Side-chain replacements in a nanobody against a bacterial nucleotidyltransferase domain

The surface covered by this nanobody consisted mainly of one face of a helix and a neighbouring loop, on a bacterial polymerase beta nucleotidyltransferase domain-containing protein. All structures and binding outcomes described here were computed, and none was measured.

Target sequence: MSDLKQKLQTAAPIVFEQTPVLFAYLYGSHVKGLSHPFSDLDVAIFVEGLDTKACLDLELSLALRIDENLDHVVQSEVRVLNHLPLVVKGRILGEAQLIFSRAEDKRIEFETQVRKAYFDFLPVIHQYQNTYREKALSV

Starting nanobody sequence: QVQLQESGGGLVQPGGSLRLSCAASGTTIKLFSYGWYRQAPGKERELVASINFLGRITYAESVEGRFTISRDNVKNTLYLQMNSLKPEDTAMYYCRDSGRPSWGQGTQVTVSS

In silico complex, binder last:
């Protein structure tokens, strides 16, 4: 995890600097210390002014670009954050480690908006989960 | 897998023109920054022209006014139009994504009388 993260952080300016990516995070098993030899490298990106098709193209192209810069020792998955559901954004940000940014003001705005909305939503999620758990335990 | 395929090189007389092409697969050219580089025998590779993801173009001083970089986003292809060619332009020409460590095989341009 630390060697791979360090290699990615060293490569990040090369990978992202001349692309529509404003900032990028590493998340998932490699951040949480749960990685194994077959774990994907999970990268989340926030992008500037792209439609859905361009976002998909960017996700695929960046995954290949990251893997090439890391000598194909892992397979990367790249996700655009911009329009993910709030629950997904909140979970990613809860474990994410920043690896690239060229727009700190926009990053702070994004993180602030998601965290405020996610904290407001968290009690609803917990209440729903508790109701489901109680139903599963009642016979 | 990303592939960049250079083509369009050849033998031409001084003052002639060539159009180089770089066909891309596995990537979307408009999303990234690309450059044409050249390497003459015994010399280091040098940047000739670049176009960034925002469309900003830069030329080496030695080719400005003679060469034109462009891209066709439908064909996913980068071009270098080379006019008023000089013997000094003789080199192997490469297209490259600035964010990737790899180089293609290139296309040879030879300018001689």
């Amino acid at each position: 995890m630390s060697d791979l993260k360090q290699k990615l952080q060293t490569a990040a300016p090369i990978v992202f600097e001349q692309t529509p990516v404003l900032f990028a995070y590493l998340y998932g098993s490699h951040v949480k210390g749960l990685s194994h030899p077959f774990s994907d490298l999970d990268v989340a990106i926030f992008v500037e002014g792209l439609d859905t098709k361009a976002c998909l193209d960017l996700e695929l192209s960046l995954a290949l670009r990251i893997d090439e810069n890391l000598d194909h020792v892992v397979q990367s998955e790249v996700r655009v954050l911009n329009h993910l559901p709030l629950v997904v954004k909140g979970r990613i940000l809860g474990e994410a480690q920043l690896i690239f940014s060229r727009a700190e003001d926009k990053r702070i705005e994004f993180e602030t908006q998601v965290r405020k909305a996610y904290f407001d939503f968290l009690p609803v999620i917990h209440q729903y989960q508790n109701t489901y758990r109680e139903k599963a335990l009642s016979v | 897998q990303v592939q960049l395929q250079e083509s369009g090189g050849g033998l031409v007389q001084p003052g002639g023109s060539l159009r180089l092409s770089c066909a891309a697969s596995g990537t979307t050219i408009k999303l990234f920054s690309y450059g044409w580089y050249r390497q003459a025998p015994g010399k280091e590779r040098e940047l000739v022209a670049s176009i960034n993801f925002l469309g900003r173009i830069t030329y080496a001083e030695s080719v400005e006014g003679r060469f034109t970089i462009s891209r066709d986003n439908v064909k996913n292809t980068l071009y270098l139009q080379m006019n008023s060619l000089k013997p000094e332009d003789t080199a192997m020409y490469y297209c490259r994504d600035s964010g990737r460590p790899s180089w293609g095989q290139g296309t040879q341009v030879t300018v001689s009388s």

Residues are numbered sequentially along each chain, without an antibody numbering scheme. The target helix presented acidic Asp57 and Glu68, hydrophobic Leu58 and Leu62, basic Arg65, and polar Ser61 and Asn69. The loop contributed Gln18, Thr19 and Pro20.

The nanobody met this surface with its three binding loops, the CDRs. In the starting model, CDR1 spanned the helix and the loop, CDR2 rested on the loop, and CDR3 lay along the helix from Arg65 to Asn69. Each step below was made on the best design up to that point, called the current lead, and was compared with it.

Step 1. By the model's reckoning, the F53Y variant was a stronger binder than the starting nanobody. Phe53, in CDR2, had rested against Gln18, Thr19 and Pro20 of the target. Tyrosine preserved that packing and added a hydrogen bond to the target's Arg102. Since tyrosine differs from phenylalanine only by a hydroxyl, the likely benefit was a new polar contact at no cost to the fit of the ring. This variant became the current lead.

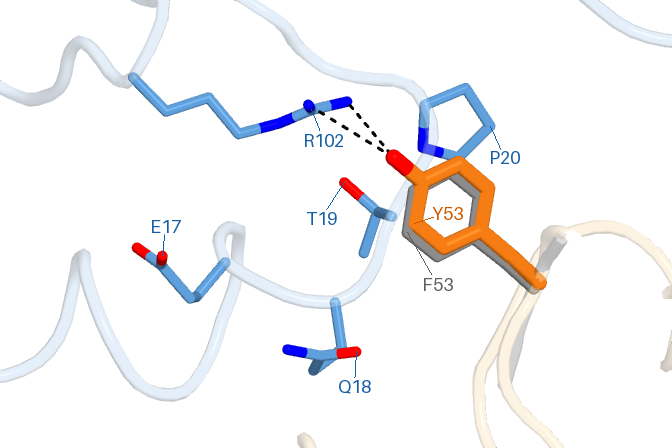
The F53Y replacement near target Gln18, Thr19, Pro20 and Arg102, with the old side chain in gray, the new one in orange and target residues in blue. Only one of the repeated predictions is pictured each time, with dashes for its possible hydrogen bonds; only those that persist from model to model count as bonds in the text.

Step 2. Versus the current lead, the variant with Y53S and G99R was probably a far weaker binder. The model could not place it reliably on the target. Serine removed the CDR2 ring that had covered the target loop, while arginine added bulk in CDR3, where the backbone of Gly99 had hydrogen-bonded to target Asn69. Either change could have been responsible, and neither was kept.

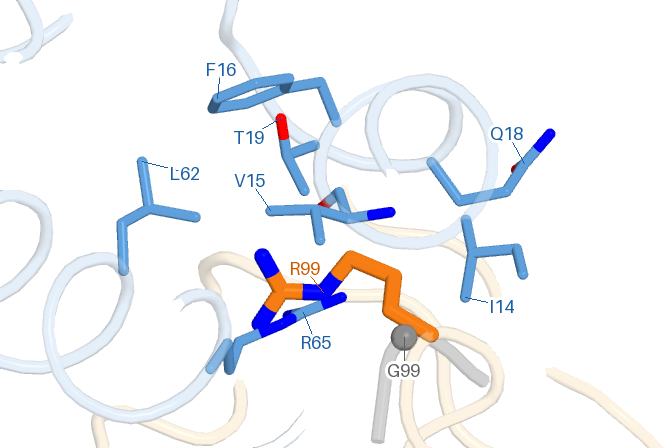
G99R near target Ile14, Val15 and Arg65, with the variant laid onto the earlier design's pose.

Step 3. What S102G did, in the prediction, was leave binding about as it was. The nanobody's Ser102, in CDR3, only grazed target Glu68 in the current lead, and glycine made no consistent contact. Removing such a peripheral side chain apparently cost little. With nothing gained, the serine stayed.

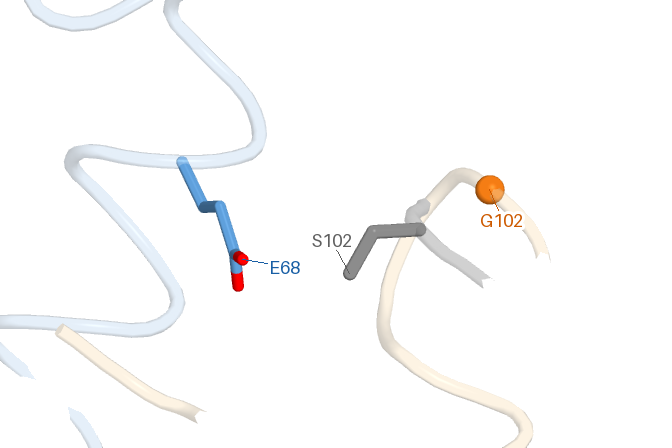
The S102G replacement beside target Glu68.

Step 4. Y53R with D97Y: a much worse predicted binder. No dependable binding geometry emerged. Arginine replaced the Tyr53 ring and may have brought a positive charge close to the target's Arg102. Tyrosine at 97, in CDR3, removed the negative charge that had formed a salt bridge with target Arg65. Both changes were plausible liabilities, and the pair was discarded.

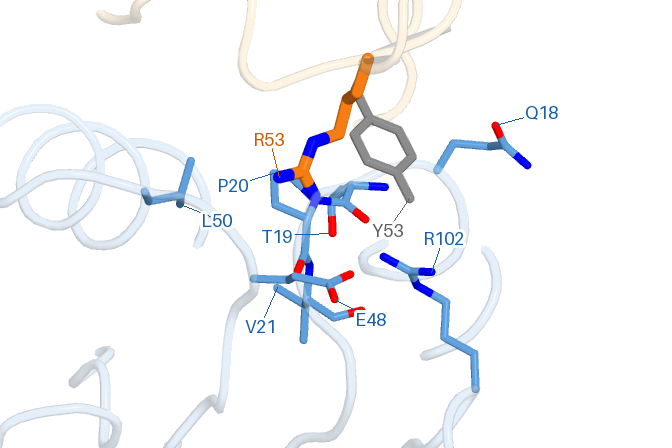
Y53R near target Gln18, Pro20, Glu48 and Arg102, with the variant laid onto the earlier design's pose.

Step 5. Introduced together, T28M and P101A were a large setback for modelled binding. Thr28, in CDR1, had both touched and hydrogen-bonded to target Asp57, whereas methionine, lacking a hydroxyl, only touched it. Pro101, in CDR3, had lain against target Glu68 and Asn69, whereas alanine scarcely reached Glu68. Contact thinned at both ends of the helix, so the loss could not be assigned to one replacement. The current lead stood.

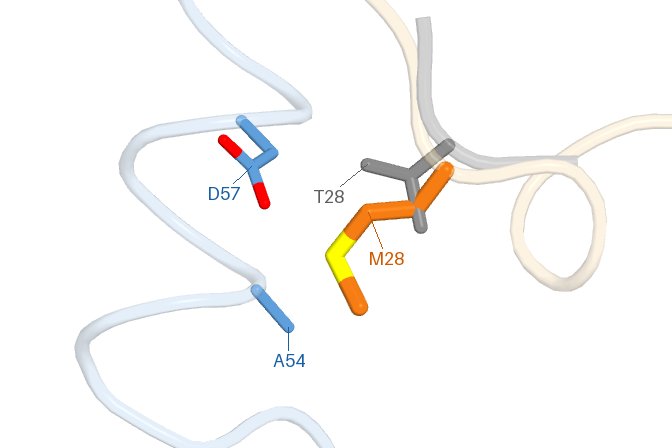
The T28M replacement beside target Ala54 and Asp57.

Step 6. The model rated the variant with T28S and Y53F far below the current lead as a binder. Its position on the target was uncertain. Phenylalanine gave up the hydrogen bond to target Arg102, and serine retained the hydroxyl of Thr28 but lost its methyl group. This sequence differed from the starting nanobody only by T28S, which suggested that even that small trim near target Asp57 was unhelpful. Both replacements were dropped.

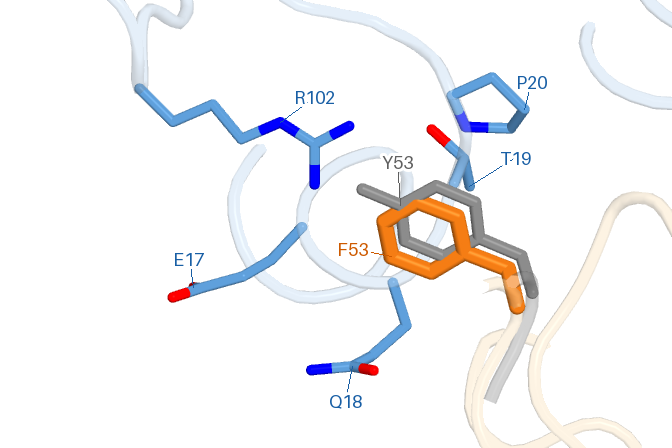
The Y53F replacement near target Gln18, Thr19, Pro20 and Arg102.

Step 7. Compared with the current lead, the G99V variant was probably much the weaker binder. Valine kept the backbone hydrogen bond to target Asn69 and added packing against target Val15 and Arg65, while the nanobody's Ser98 came to rest on target Gln18. These extra contacts did not explain the decline. Glycine can adopt backbone angles that branched valine cannot, so strain in CDR3 was one possibility. Gly99 was retained.

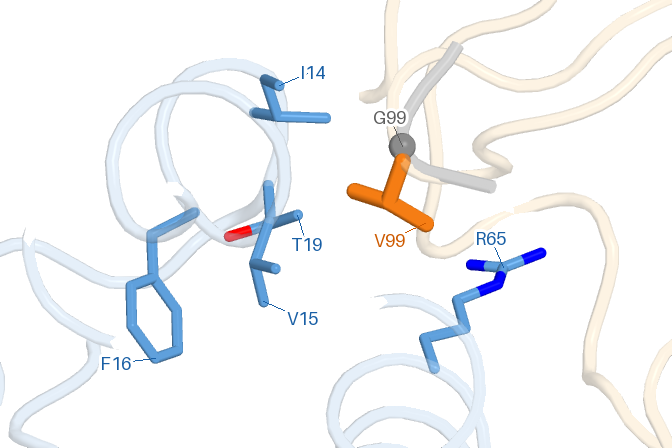
The G99V replacement near target Ile14, Val15, Thr19 and Arg65.

Step 8. What K30R and S33H did together was boost predicted binding. In CDR1, Lys30 had made no lasting contact, and arginine just brushed target Ala54. Histidine at 33 lay against target Gln18, as serine had, but lacked serine's hydrogen bond to the Gln18 backbone.

Elsewhere, the backbone of the nanobody's Thr28 gained a hydrogen bond to target Ser61, although its bond to Asp57 was no longer seen. Tyr53 now also hydrogen-bonded to target Glu48. The benefit may therefore have come from a small change in how the nanobody sat, and neither replacement could be credited alone. Both joined F53Y in the new current lead.

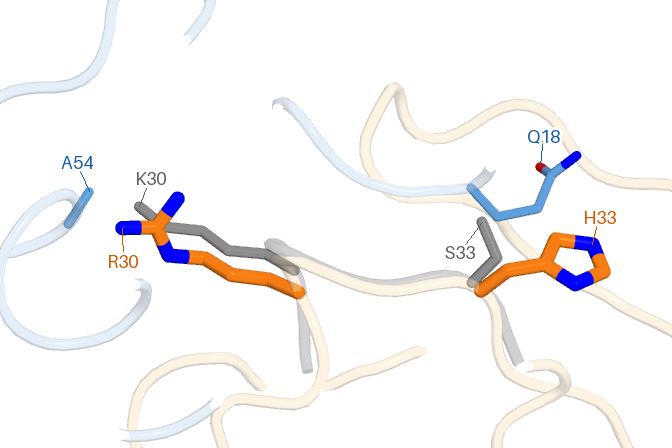
The S33H and K30R replacements with target Gln18 and Ala54.

Step 9. T28S with Y53F, this time on the updated lead: a far worse binder in the model. Again no trustworthy complex was obtained. The replacements removed the tyrosine hydroxyl, which now served both Glu48 and Arg102 of the target, and trimmed the threonine that lay against target Asp57. Arg30 and His33 evidently did not compensate, and the current lead was unchanged.

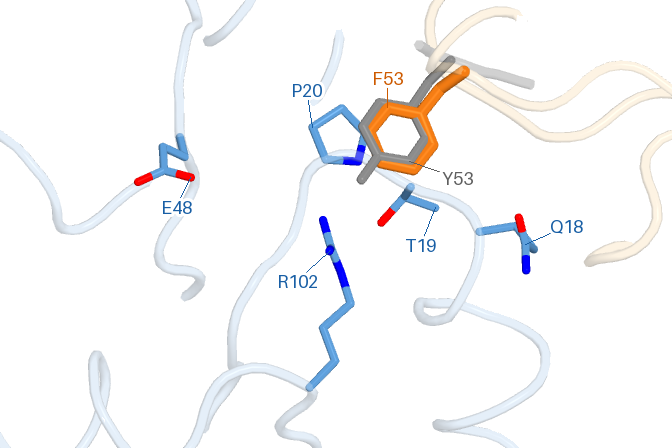
The Y53F replacement near target Gln18, Pro20, Glu48 and Arg102.

Step 10. Placed in CDR3, G99R and P101K were a major setback for computed binding. The model found no convincing way to seat the variant. Gly99 had bonded through its backbone to target Asn69, and Pro101 had rested on target Glu68. Exchanging both for long, positive side chains may have altered the loop's shape and added charge close to target Arg65. Neither was carried forward.

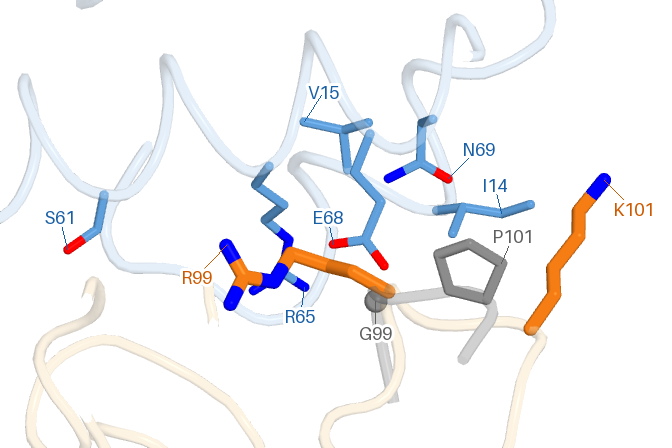
G99R and P101K near target Arg65, Glu68 and Asn69, with the variant laid onto the earlier design's pose.

Step 11. By the model's estimate, the T27H variant bound far more weakly than the current lead. Thr27, in CDR1, had made only glancing contact with target Ser61, and histidine pressed against it more fully. That change offered no clear reason for so large a loss, although the ring may have suited the shape of CDR1 poorly. Threonine was kept.

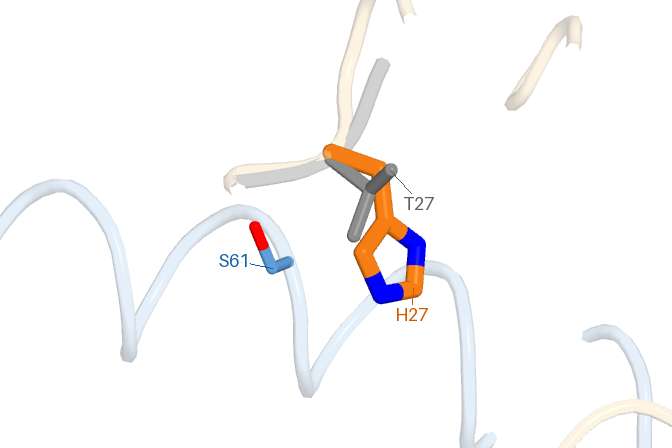
The T27H replacement beside target Ser61.

Step 12. Against the current lead, the variant with G26K and G99F was probably a much weaker binder. Its placement could not be resolved with confidence. Gly26, in CDR1, had skimmed target Ser61 and Leu64, and Gly99 had held target Asn69 through its backbone. The result fitted the earlier signs that position 99 tolerated side chains poorly, but the lysine could also have contributed. Both glycines remained.

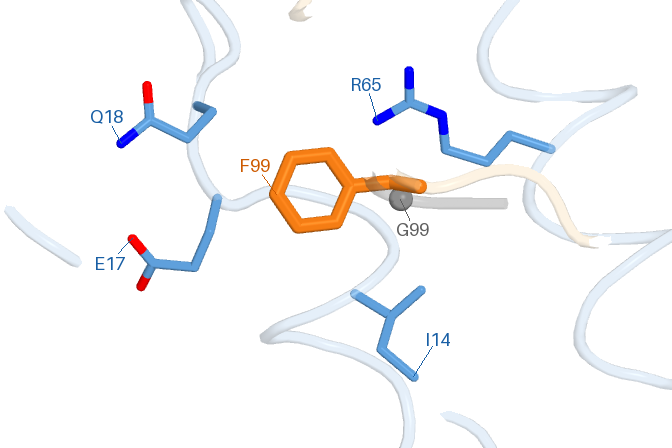
The G99F replacement near target Ile14, Glu17, Gln18 and Arg65.

Step 13. What P101K did on its own was sharply reduce predicted binding. The proline had rested on target Glu68, and the lysine variant had no well-defined bound position. Lysine might seem a natural partner for glutamate, but proline also restricts the backbone, and that restraint may have mattered more. This replacement alone could have accounted for the result of step 10. It was not adopted.

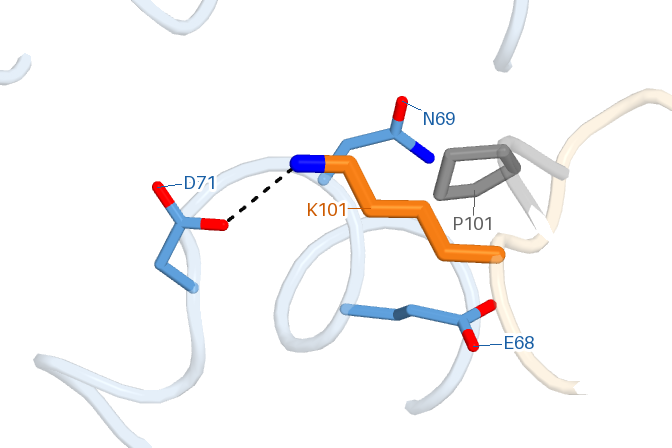
The P101K replacement near target Glu68, Asn69 and Asp71.

Step 14. D97Q: a worse binder, according to the model. The salt bridge between Asp97 and target Arg65 became a hydrogen bond from neutral glutamine. The nanobody's His33 gained a hydrogen bond to target Gln18, and its Ser98 backbone gained one to Arg65, but the link from Thr28 to target Ser61 disappeared. The new bonds apparently did not make up for these losses, so the aspartate stayed.

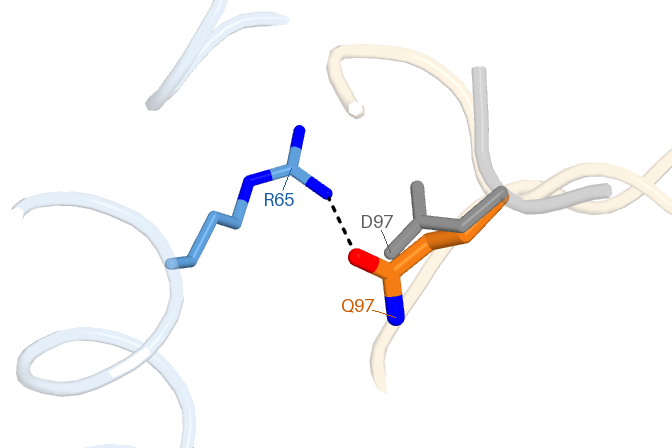
The D97Q replacement beside target Arg65.

Step 15. Introduced into the current lead, P101R was a severe setback for predicted binding. Where proline had simply lain against target Glu68, arginine hydrogen-bonded to Glu68 and Asn69, packed against Asn69 and formed a salt bridge with target Asp71. The nanobody's Arg100 also settled against target Arg65, while the bond from Thr28 to target Ser61 was lost. As with lysine, giving up proline's rigidity may have outweighed any new attraction. Pro101 was retained.

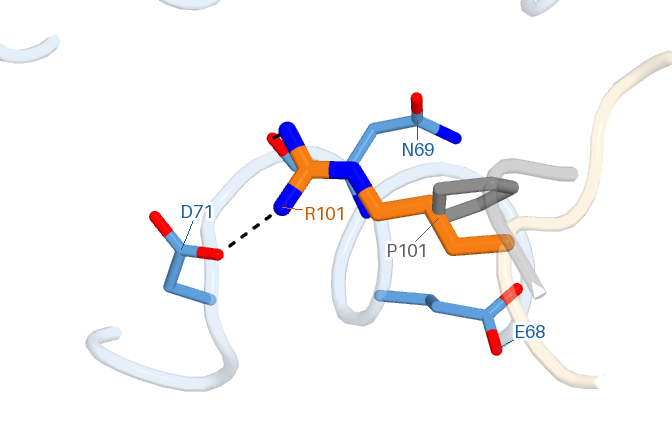
The P101R replacement near target Glu68, Asn69 and Asp71.

Step 16. As the model judged it, the variant with H33L and D97W was a far weaker binder than the current lead. No reliable arrangement of the complex was found. Leucine put a nonpolar side chain where histidine had met polar target Gln18, and tryptophan put a large, uncharged ring where aspartate had paired with target Arg65. The two effects could not be separated, and both replacements were set aside.

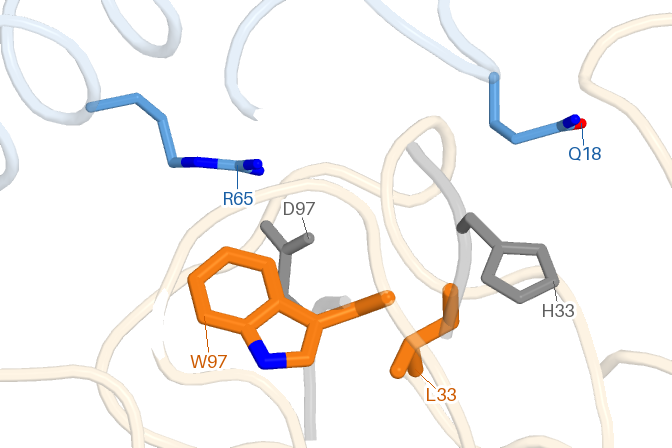
The D97W and H33L replacements with target Gln18 and Arg65.

Step 17. Relative to the current lead, the variant with N52Q and D97Q was probably much the weaker binder. Its binding geometry was left uncertain. D97Q alone had removed the charge opposite target Arg65 with a milder predicted loss, so N52Q appeared to add to the damage. Asn52, in CDR2, had no persistent target contact, but it may have helped to position the adjacent Tyr53. The current lead was kept.

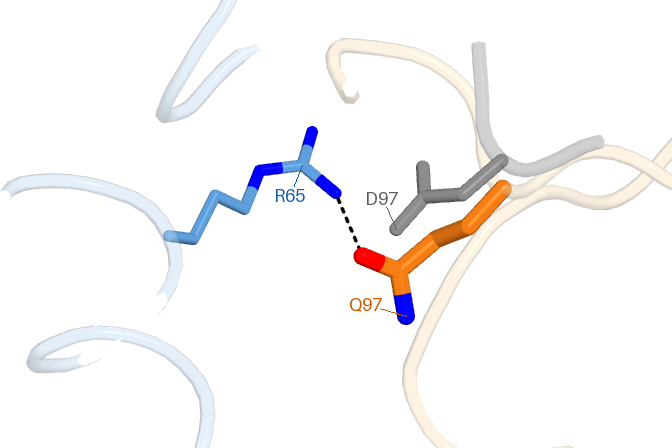
The D97Q replacement next to target Arg65.

Step 18. What F32I did was greatly reduce modelled binding. Phe32, in CDR1, had bridged the target's loop and helix, touching Thr19, Leu58, Ser61, Leu62 and Arg65. Isoleucine reached only Thr19 and Arg65. In the nanobody, Thr27 gained a hydrogen bond to target Ser61, Thr28 exchanged its bond to Ser61 for one to Asp57, and Leu31 met target Ala54. These adjustments apparently could not replace the broad ring against the target's leucines, and Phe32 stayed.

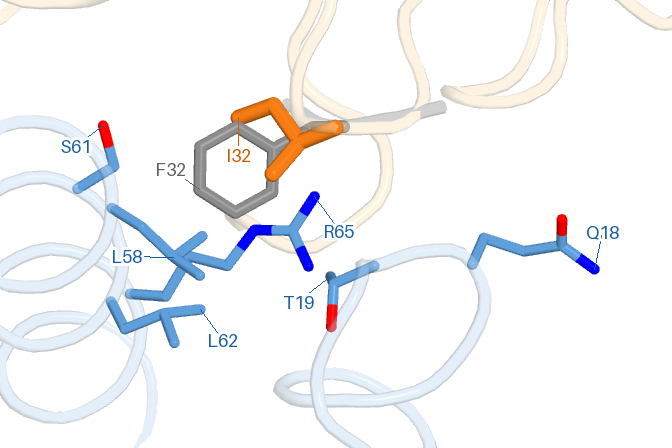
The F32I replacement among target Thr19, Leu58, Ser61, Leu62 and Arg65.

The best design overall was the one from step 8, carrying K30R, S33H and F53Y. It was predicted to bind far better than the starting nanobody, although confidence in its modelled interface was only moderate.

Final nanobody sequence: QVQLQESGGGLVQPGGSLRLSCAASGTTIRLFHYGWYRQAPGKERELVASINYLGRITYAESVEGRFTISRDNVKNTLYLQMNSLKPEDTAMYYCRDSGRPSWGQGTQVTVSS

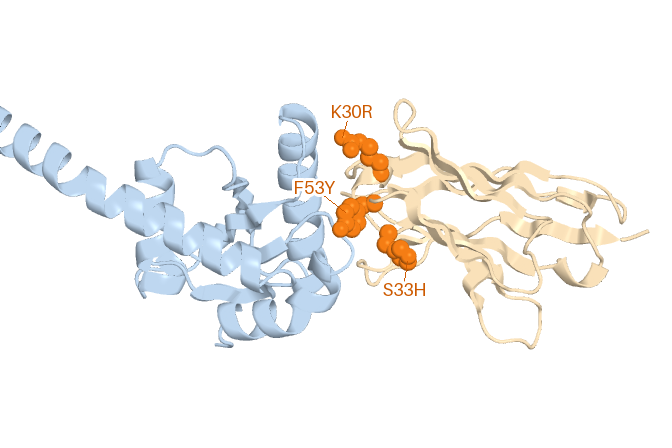
The whole final complex, with the target in pale blue, the nanobody in pale orange and the side chains that differ from the start as orange spheres.

For this target, the predictions favored an interface built on two aromatic residues. Phenylalanine at nanobody position 32 covered the hydrophobic patch between the target's helix and loop, with Leu31 alongside on target Leu58. Tyrosine at 53 rested on the loop and offered its hydroxyl to target Glu48 and Arg102. In CDR1, the models also favored threonine at 27 and 28, and Arg30 with His33 as a pair.

In CDR3, they favored a negative charge at 97 opposite target Arg65, glycine at 99 and proline at 101. Arg100 formed a salt bridge with target Glu68 but was never varied, while position 102 tolerated the loss of its side chain. The changes to avoid, on these predictions, were shrinking either aromatic residue, neutralizing Asp97, lengthening Asn52, and replacing Gly99 or Pro101, even when the new side chain made additional contacts.